Residue swaps in a 74-residue minibinder against a DUF2188 domain-containing protein from Microbacterium

The target is a DUF2188 domain-containing protein from the bacterium Microbacterium, and the sequence used here may be one domain of it. The binder is a minibinder, a small designed protein of 74 residues. Every structure, ranking and binding effect described below was inferred by computation; none was observed in an experiment. In each round, one or more swaps were made in the best design so far, called the reference, and the result was compared with it.

Target sequence: MRHPYEVTAFVERGWWLVHAVDVGAQVRVSTLAEVESAARELYARRLGMKLADVAVTIQVYRSTPAAVIRARWIGRVRR

Starting binder sequence: HPDYIRLNQSQFRELVKEYEEFKKELLEKGGSEKAMDKIFIEQVLKLAKKGKGKYKGIEEEITEETKEEIKKLQ

Folding the sequences together gives this model.
């Protein structure tokens, strides 16, 4: 049984933001259709896994999640 | 109603298929692509809340545990 990795996806400023929650990484894509592949590729790269071995669970939000807003505040301090 | 819907890969691919059909129809009528994403997701969440169609069980998979795990990382 593959462990699904968590993905948060939402629209912001005309982009779909794809947040790989379990590795603290994100990427932008232009369409909803690109979300899954981008998320799986991000996890595969960060975890050193083959793409075929990466399973994801995707949380699709209506708007920017509060947790993402908080992470951006922390990320600004880290920069 | 929920702030998000949680989908496995199979469920997400079905959502994408419906979204592309929805987007195509609205673009033919002169709709804004930017607004379509939010309108579409709002409709899906509404259907999931009412327990109708293919999205009935998906809302039940949305857990407070996931929300709290995100908060713990913050």
């Amino acid at each position: 049984m593959r462990h699904p990795y968590e993905v948060t996806a939402f629209v912001e400023r005309g982009w779909w933001l794809v947040h790989a929650v379990d590795v603290g990484a994100q990427v932008r894509v232009s369409t909803l259709a690109e979300v899954e592949s981008a998320a799986r590729e991000l996890y595969a790269r960060r975890l050193g896994m083959k793409l075929a071995d990466v399973a994801v669970t995707i949380q699709v939000y209506r708007s920017t999640p509060a947790a993402v807003i908080r992470a951006r505040w922390i990320g600004r301090v880290r920069r | 109603h929920p702030d998000y819907i949680r989908l496995n890969q199979s469920q997400f691919r079905e959502l994408v298929k419906e979204y592309e059909e929805f987007k195509k129809e609205l673009l033919e009528k002169g709709g804004s692509e930017k607004a379509m994403d939010k309108i579409f997701i709002e409709q899906v969440l509404k259907l999931a809340k009412k327990g109708k169609g293919k999205y009935k069980g998906i809302e039940e998979e949305i857990t407070e545990e996931t929300k709290e795990e995100i908060k713990k990382l913050q």

The site on the target combines three surfaces. One is a helix, with Leu32, Ala33, Val35 and Glu36 facing the binder. Next to it runs a strand, from Ala55 to Tyr61, which leads into a loop at Arg62. Beyond that loop lies a second helix, with Ala66, Arg70 and Trp73. Val11 and Trp16, on other strands, complete the site. It is therefore a mostly greasy surface edged with charge, much of it from arginines.

In the starting model, the binder's first strand lay along the target's strand, with backbone hydrogen bonds from binder Ile5 to target Val60 and from binder Leu7 to target Ile58. The binder's first helix set Phe12, Leu15, Val16 and Tyr19 against the target's first helix. Its second helix reached target Trp16 through Asp37 and target Arg62 through Glu42.

Round 1. The swap was p.Arg6Lys, in the binder's first strand. Arg6 formed a salt bridge with the target's Glu6 and lay against the target's Thr57 and Gln59. The new version came out level with the reference in predicted binding, so the reference stayed as it was. Lys6 kept the contacts with Thr57 and Gln59 but not the salt bridge. Lysine is also long and positively charged, which probably explains why so little changed.

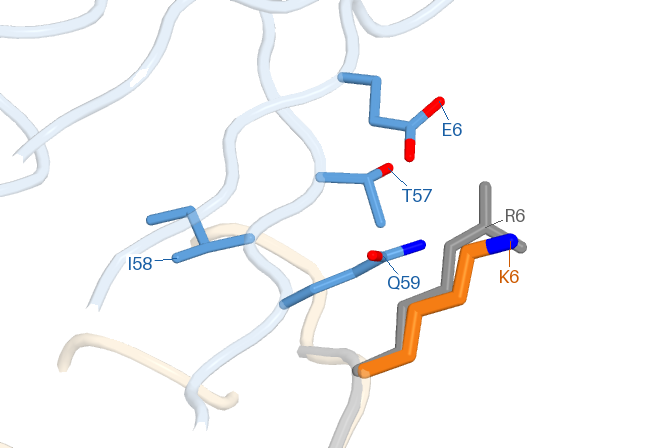
Close-up of p.Arg6Lys, with the old side chain in gray, the new one in orange and the target's Glu6, Thr57, Ile58 and Gln59 in blue. These views use one predicted model apiece and draw its polar contacts as dashes; a bond that most other predictions lack is treated as absent in the text.

Round 2. The swap was p.Glu20Asp, on the binder's first helix. Glu20 only grazed the target's Ala33. Predicted affinity held steady, and the reference was kept. Asp20 had no lasting contact with the target. The charge was unchanged and there was little contact to lose, so a flat result is what one would expect.

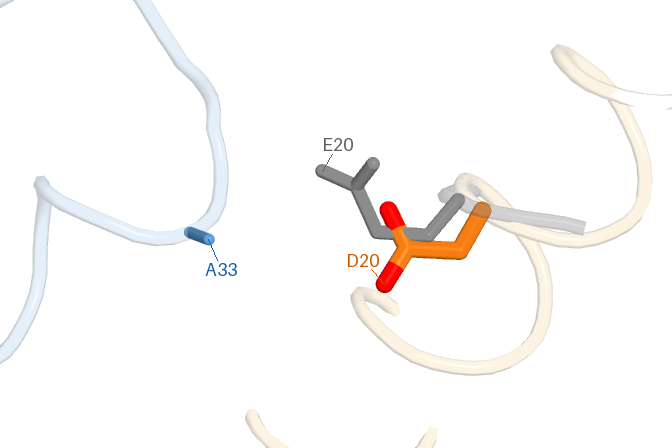
Close-up of p.Glu20Asp beside the target's Ala33.

Round 3. The swap was p.Lys46Glu, on the binder's second helix. Lys46 had no steady contact with the target. The variant was a far better predicted binder and became the new reference. Glu46 did not touch the target either. Elsewhere, though, the binder's Glu60 now lay against the target's Tyr61 and Pro65, and its side chain hydrogen-bonded to the backbone of the target's Ala66. The contacts do not show how position 46 brought this about. One possibility is that trading a positive charge for a negative one suits a site rich in arginine.

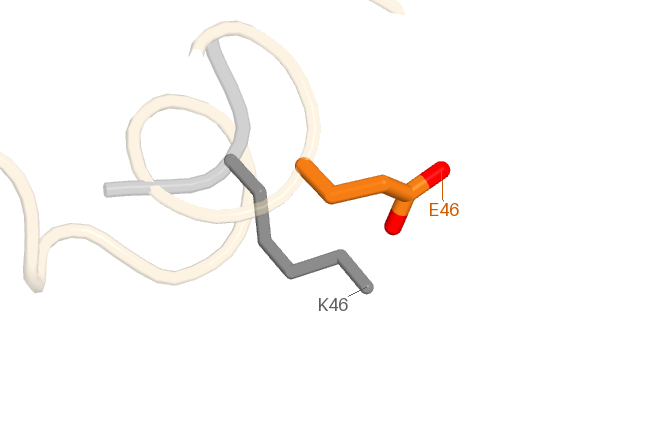
Close-up of p.Lys46Glu, where no target residue is close enough to be drawn.

Round 4. The swap was p.Glu42Ser, also on the second helix. Glu42 lay against the target's Arg62 and formed a salt bridge with it. The modelled interface deteriorated badly, and the reference was unchanged. Ser42 still touched Arg62 but, being uncharged, could not form the salt bridge. Binder Asp3 also lost its backbone pairing with Arg62, and binder Glu60 lost its contacts with the target's Tyr61 and Pro65. The missing charge may have contributed, but these wider shifts make its share hard to judge.

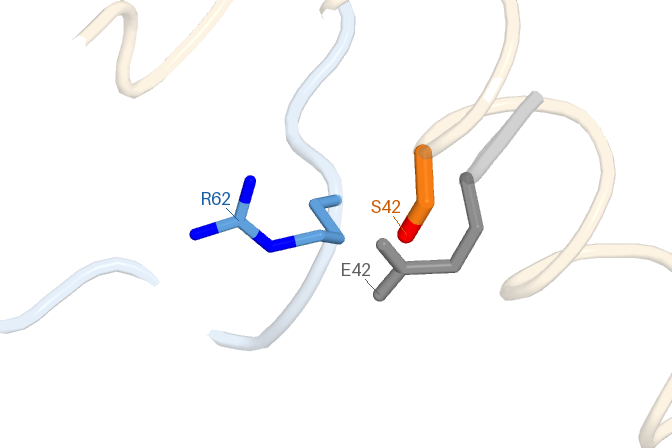
Close-up of p.Glu42Ser beside the target's Arg62.

Round 5. Three swaps were made together: p.Glu42Tyr/p.Glu60Met/p.Leu73Trp. Glu42 had its salt bridge with the target's Arg62. Glu60, in a loop, touched the target's Tyr61, Pro65 and Ala66 and hydrogen-bonded to the backbone of Ala66 and Ala67. Leu73, on the third helix, lay against the target's own Trp73. The trio was a far poorer predicted binder and was set aside. Tyr42 still touched Arg62, but the new Met60 and Trp73 had no steady contact with the target. Binder Ile62 and Thr66 also lost their contacts with the target's second helix. Methionine cannot replace the charge or hydrogen bonds of glutamate, which may be part of the reason, though the three swaps cannot be separated.

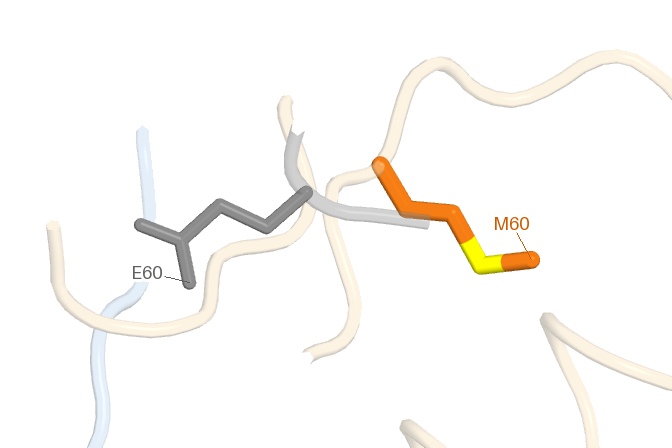
Close-up of p.Glu60Met, with the old binder laid onto the new pose and no target residue close enough to be drawn.

Round 6. The swaps were p.Arg6Met/p.Leu15Arg/p.Leu45Ile. Arg6 paired with the target's Glu6 and touched Thr57, Leu15 sat on the target's Leu32, and Leu45 rested on the target's Arg62. Predicted affinity decreased sharply, and the reference stood. The model did not settle on a trustworthy binding pose, so there are no new contacts to read. Placing a charged arginine against greasy Leu32 is a plausible cause, but the blame cannot be assigned among the three.

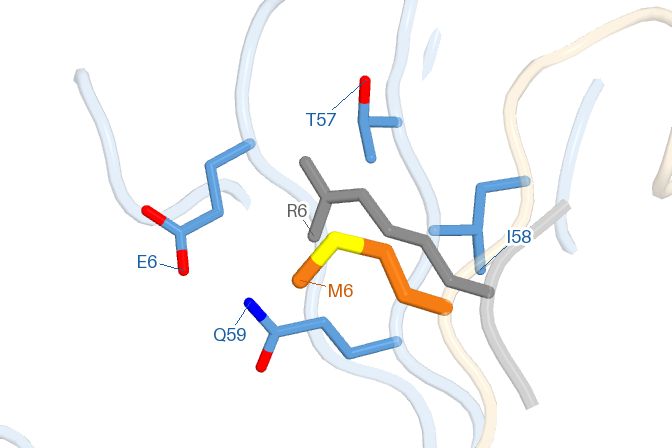
Close-up of p.Arg6Met near the target's Glu6, Thr57, Ile58 and Gln59.

Round 7. The swaps were p.Pro2Glu/p.Gln9Tyr/p.Asp37Tyr. Pro2 gave a backbone hydrogen bond to the target's Arg62. Gln9, at the start of the first helix, touched the target's Glu36 and Val56 and hydrogen-bonded to Glu36 and to the backbone of Val56. Asp37 touched and hydrogen-bonded to the target's Trp16. This triple variant was a far poorer predicted binder, and the reference was retained. With no reliable pose, its contacts are unknown. Tyrosine is much bulkier than glutamine and may not fit where Gln9 sat, but any of the three could be responsible.

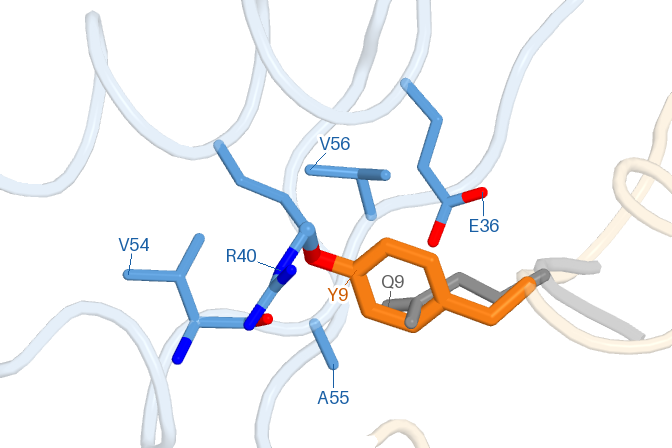
Close-up of p.Gln9Tyr near the target's Glu36, Arg40, Val54, Ala55 and Val56.

Round 8. The swap was p.Tyr4Asp, at the start of the first strand. Tyr4 lay over the target's Gln59 and Tyr61. The modelled interface deteriorated severely, and the reference remained in place. No dependable pose was found. Aspartate is small and charged, so it likely could not supply the broad aromatic surface that Tyr4 offered to Tyr61.

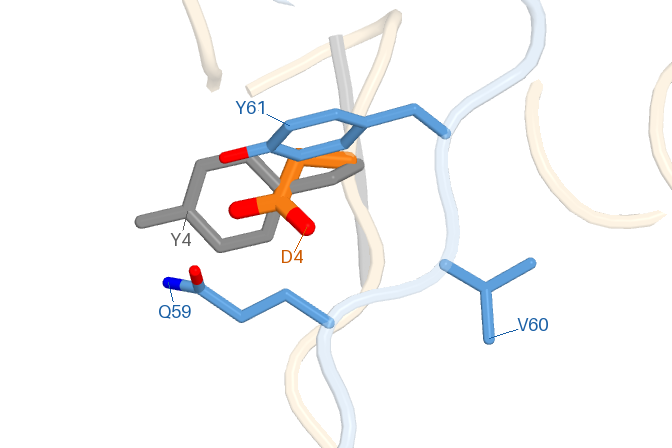
Close-up of p.Tyr4Asp near the target's Gln59, Val60 and Tyr61.

Round 9. The swap was p.Ile62Ala, in the loop before the third helix. Ile62 rested on the target's Ala66. Predicted affinity dropped by a wide margin, so the reference carried on. Ala62 made no lasting contact, and neighbouring Glu60 lost its hold on the target's Tyr61, Pro65 and Ala66. Alanine offers much less greasy surface, which may have loosened this whole corner.

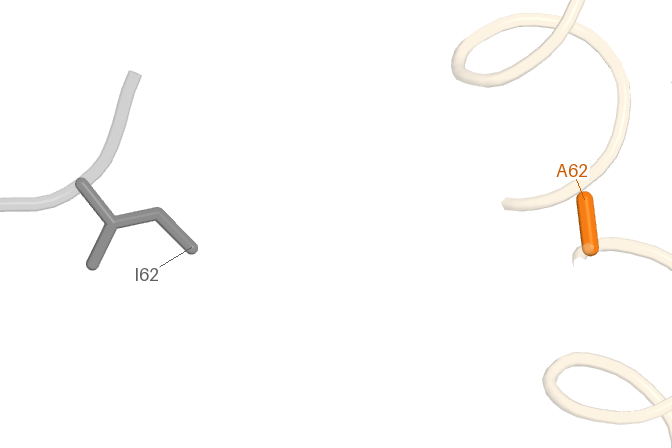
Close-up of p.Ile62Ala, with the old binder laid onto the new pose and no target residue close enough to be drawn.

Round 10. The swap was p.Leu15Val, on the first helix. Leu15 sat on the target's Leu32. The variant was a much poorer predicted binder, and the reference did not change. Val15 made only slight contact with Leu32, as might be expected of a shorter side chain. Binder Glu60 also lost its contacts with the target's Tyr61, Pro65 and Ala66, which the swap itself does not readily explain.

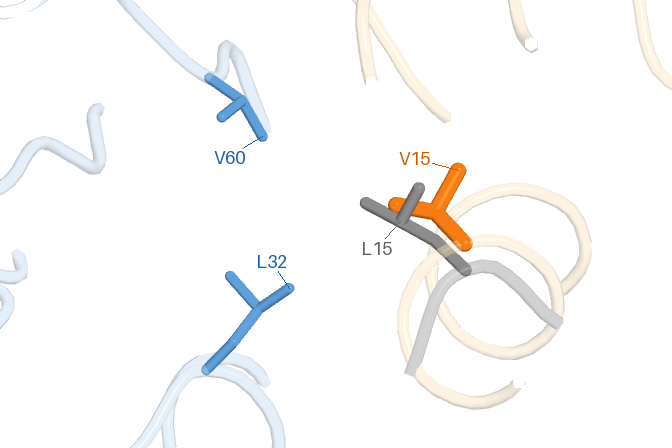
Close-up of p.Leu15Val near the target's Leu32 and Val60.

Round 11. The swap was p.Phe12Asn, on the same helix. Phe12 touched five target residues: Leu32, Val35, Glu36, Ile58 and Val60. The result was a steep fall in predicted affinity, and the reference was kept. The model gave no pose worth reading. Asparagine is smaller and polar, so it was probably a poor filler for a largely greasy pocket.

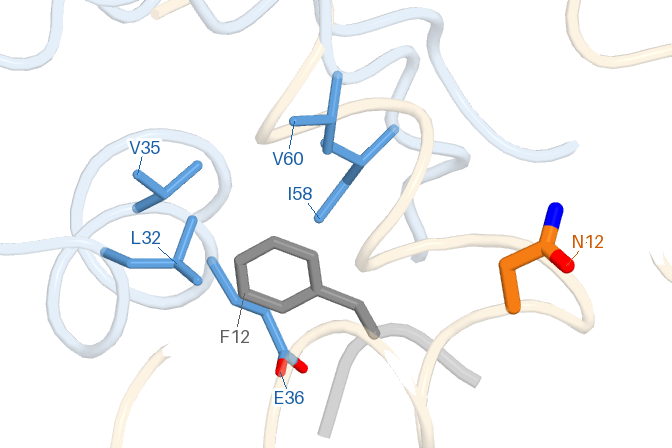
Close-up of p.Phe12Asn, laid onto the earlier design's pose, near the target's Leu32, Val35, Glu36, Ile58 and Val60.

Round 12. The swaps were p.Gln9Leu/p.Tyr19Phe/p.Glu69Leu. Gln9 held the target's Glu36 and the backbone of Val56, Tyr19 touched the target's Leu32, and Glu69 formed a salt bridge with the target's Arg70. The modelled interface was far worse, and the reference held. Again the pose was too uncertain to list contacts. Leucine can replace neither the hydrogen bonds of Gln9 nor the charge of Glu69, and either loss could matter; the round does not say which.

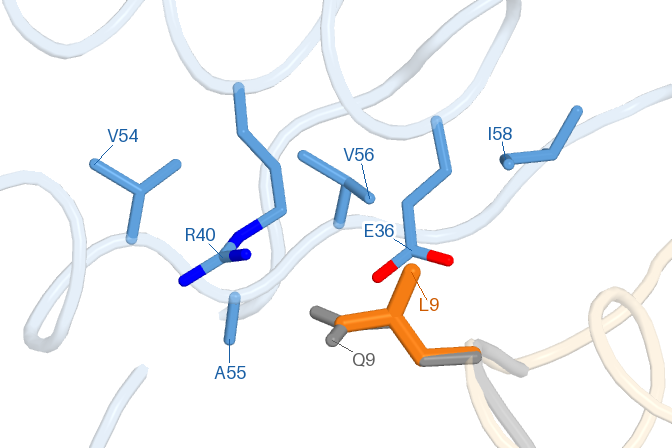
Close-up of p.Gln9Leu near the target's Glu36, Arg40, Val54, Ala55, Val56 and Ile58.

Round 13. The swaps were p.Glu42Ala/p.Glu69Ala/p.Leu73Phe. The two glutamates formed salt bridges with the target's Arg62 and Arg70, and Leu73 lay against the target's Trp73. Together they made a far poorer predicted binder, and the reference was left alone. Ala42 hardly reached Arg62, while Ala69 and Phe73 had no steady contact with the target. Binder Ile41 gained a contact with Arg62, but the backbone hydrogen bonds from binder Pro2 and Asp3 to Arg62 were gone. Losing two negative charges opposite arginines is a likely factor, though not an isolated one.

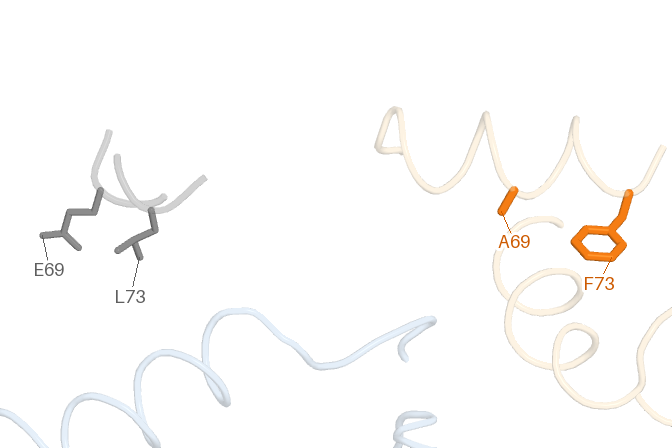
Close-up of p.Leu73Phe and p.Glu69Ala, with the old binder laid onto the new pose and no target residue close enough to be drawn.

Round 14. The swaps were p.Leu26Met/p.Ala35Gly/p.Asp37Pro. Leu26 and Ala35 had no steady contact with the target, while Asp37 touched and hydrogen-bonded to the target's Trp16. The combination was a better predicted binder and became the new reference. Met26 and Gly35 still made no contact. Pro37 kept its place against Trp16 without the hydrogen bond, and binder Ile41 moved its contact from Trp16 to Arg62. A nonpolar proline may suit the tryptophan, but the three swaps were never tested apart.

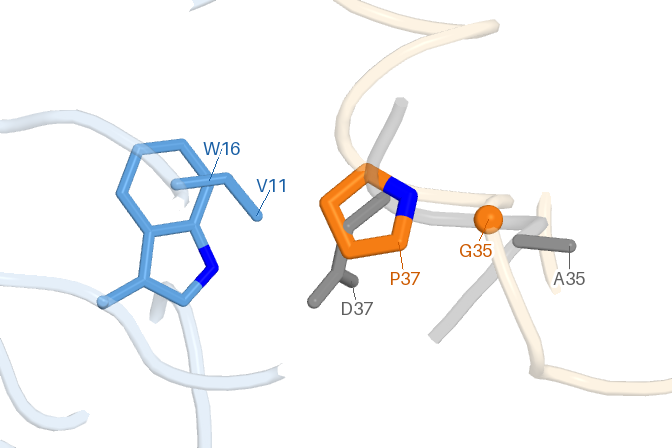
Close-up of p.Asp37Pro and p.Ala35Gly near the target's Val11 and Trp16.

Round 15. The swap was p.Glu42Ser, now made in the new reference. Glu42 again touched the target's Arg62 and formed a salt bridge with it. This time predicted binding was essentially unchanged, and the reference stayed. Ser42 kept its contact with Arg62 without the salt bridge, and binder Leu45 lost its own contact there. The same swap had been very costly in round 4, so its predicted effect depends on the rest of the binder. The contacts do not settle why.

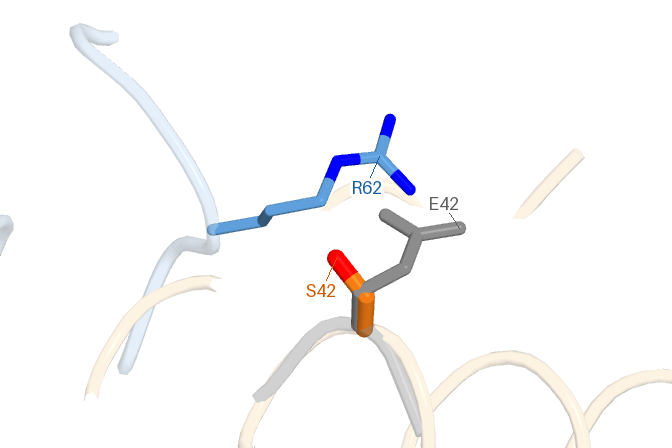
Close-up of p.Glu42Ser in the later reference, beside the target's Arg62.

Round 16. The swap was p.Glu28Lys, near the end of the first helix. Glu28 had no steady contact with the target. The variant matched the reference in predicted binding and was not carried forward. Lys28 did not touch the target either, so even a reversal of charge seems to matter little here.

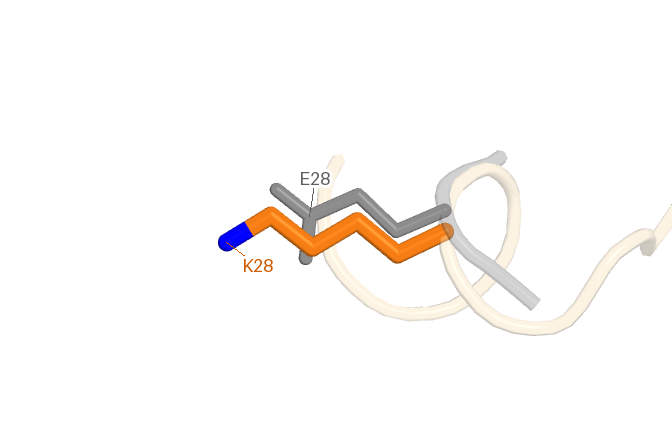
Close-up of p.Glu28Lys, where no target residue is close enough to be drawn.

The best design overall was therefore the reference from round 14. It carries p.Lys46Glu/p.Leu26Met/p.Ala35Gly/p.Asp37Pro, and it is a far better predicted binder than the start, with a confidently modelled interface.

Final binder sequence: HPDYIRLNQSQFRELVKEYEEFKKEMLEKGGSEKGMPKIFIEQVLELAKKGKGKYKGIEEEITEETKEEIKKLQ

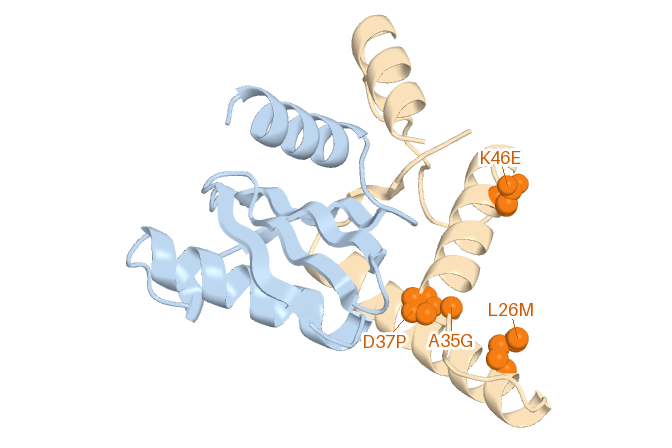
The whole final complex, with the target in pale blue, the binder in pale orange and the side chains that differ from the start as orange spheres.

What does this target want from a binder? The predictions favor a first strand that pairs with the target's strand through the backbone, as Ile5 and Leu7 do. They also favor an aromatic residue at position 4, over the target's Tyr61, where aspartate fared badly. Position 6 accepts either arginine or lysine.

On the first helix, the predictions favor large greasy side chains facing the target's Leu32 and its neighbours: phenylalanine at 12 and full-length leucine at 15. Asparagine at 12 and valine at 15 were each costly on their own. Glutamine at 9 looks worth keeping, since both groups that replaced it did poorly, though neither isolates it.

Around the target's second helix, isoleucine at 62 is favored over alanine. Glutamates at 60 and 69 and leucine at 73 make fitting contacts with that helix, but they were changed only in groups, so their individual worth is unproven. Glutamate at 42 suits the target's Arg62, yet serine did equally well in the final background. Glutamate at 46 is strongly favored over lysine for reasons the contacts do not reveal, and proline at 37 belonged to a successful trio. Positions 20 and 28, at the margin or outside the contact area, tolerated their swaps.

The main things to avoid are polar or charged side chains in the greasy centre, and trimming the residues that fill it.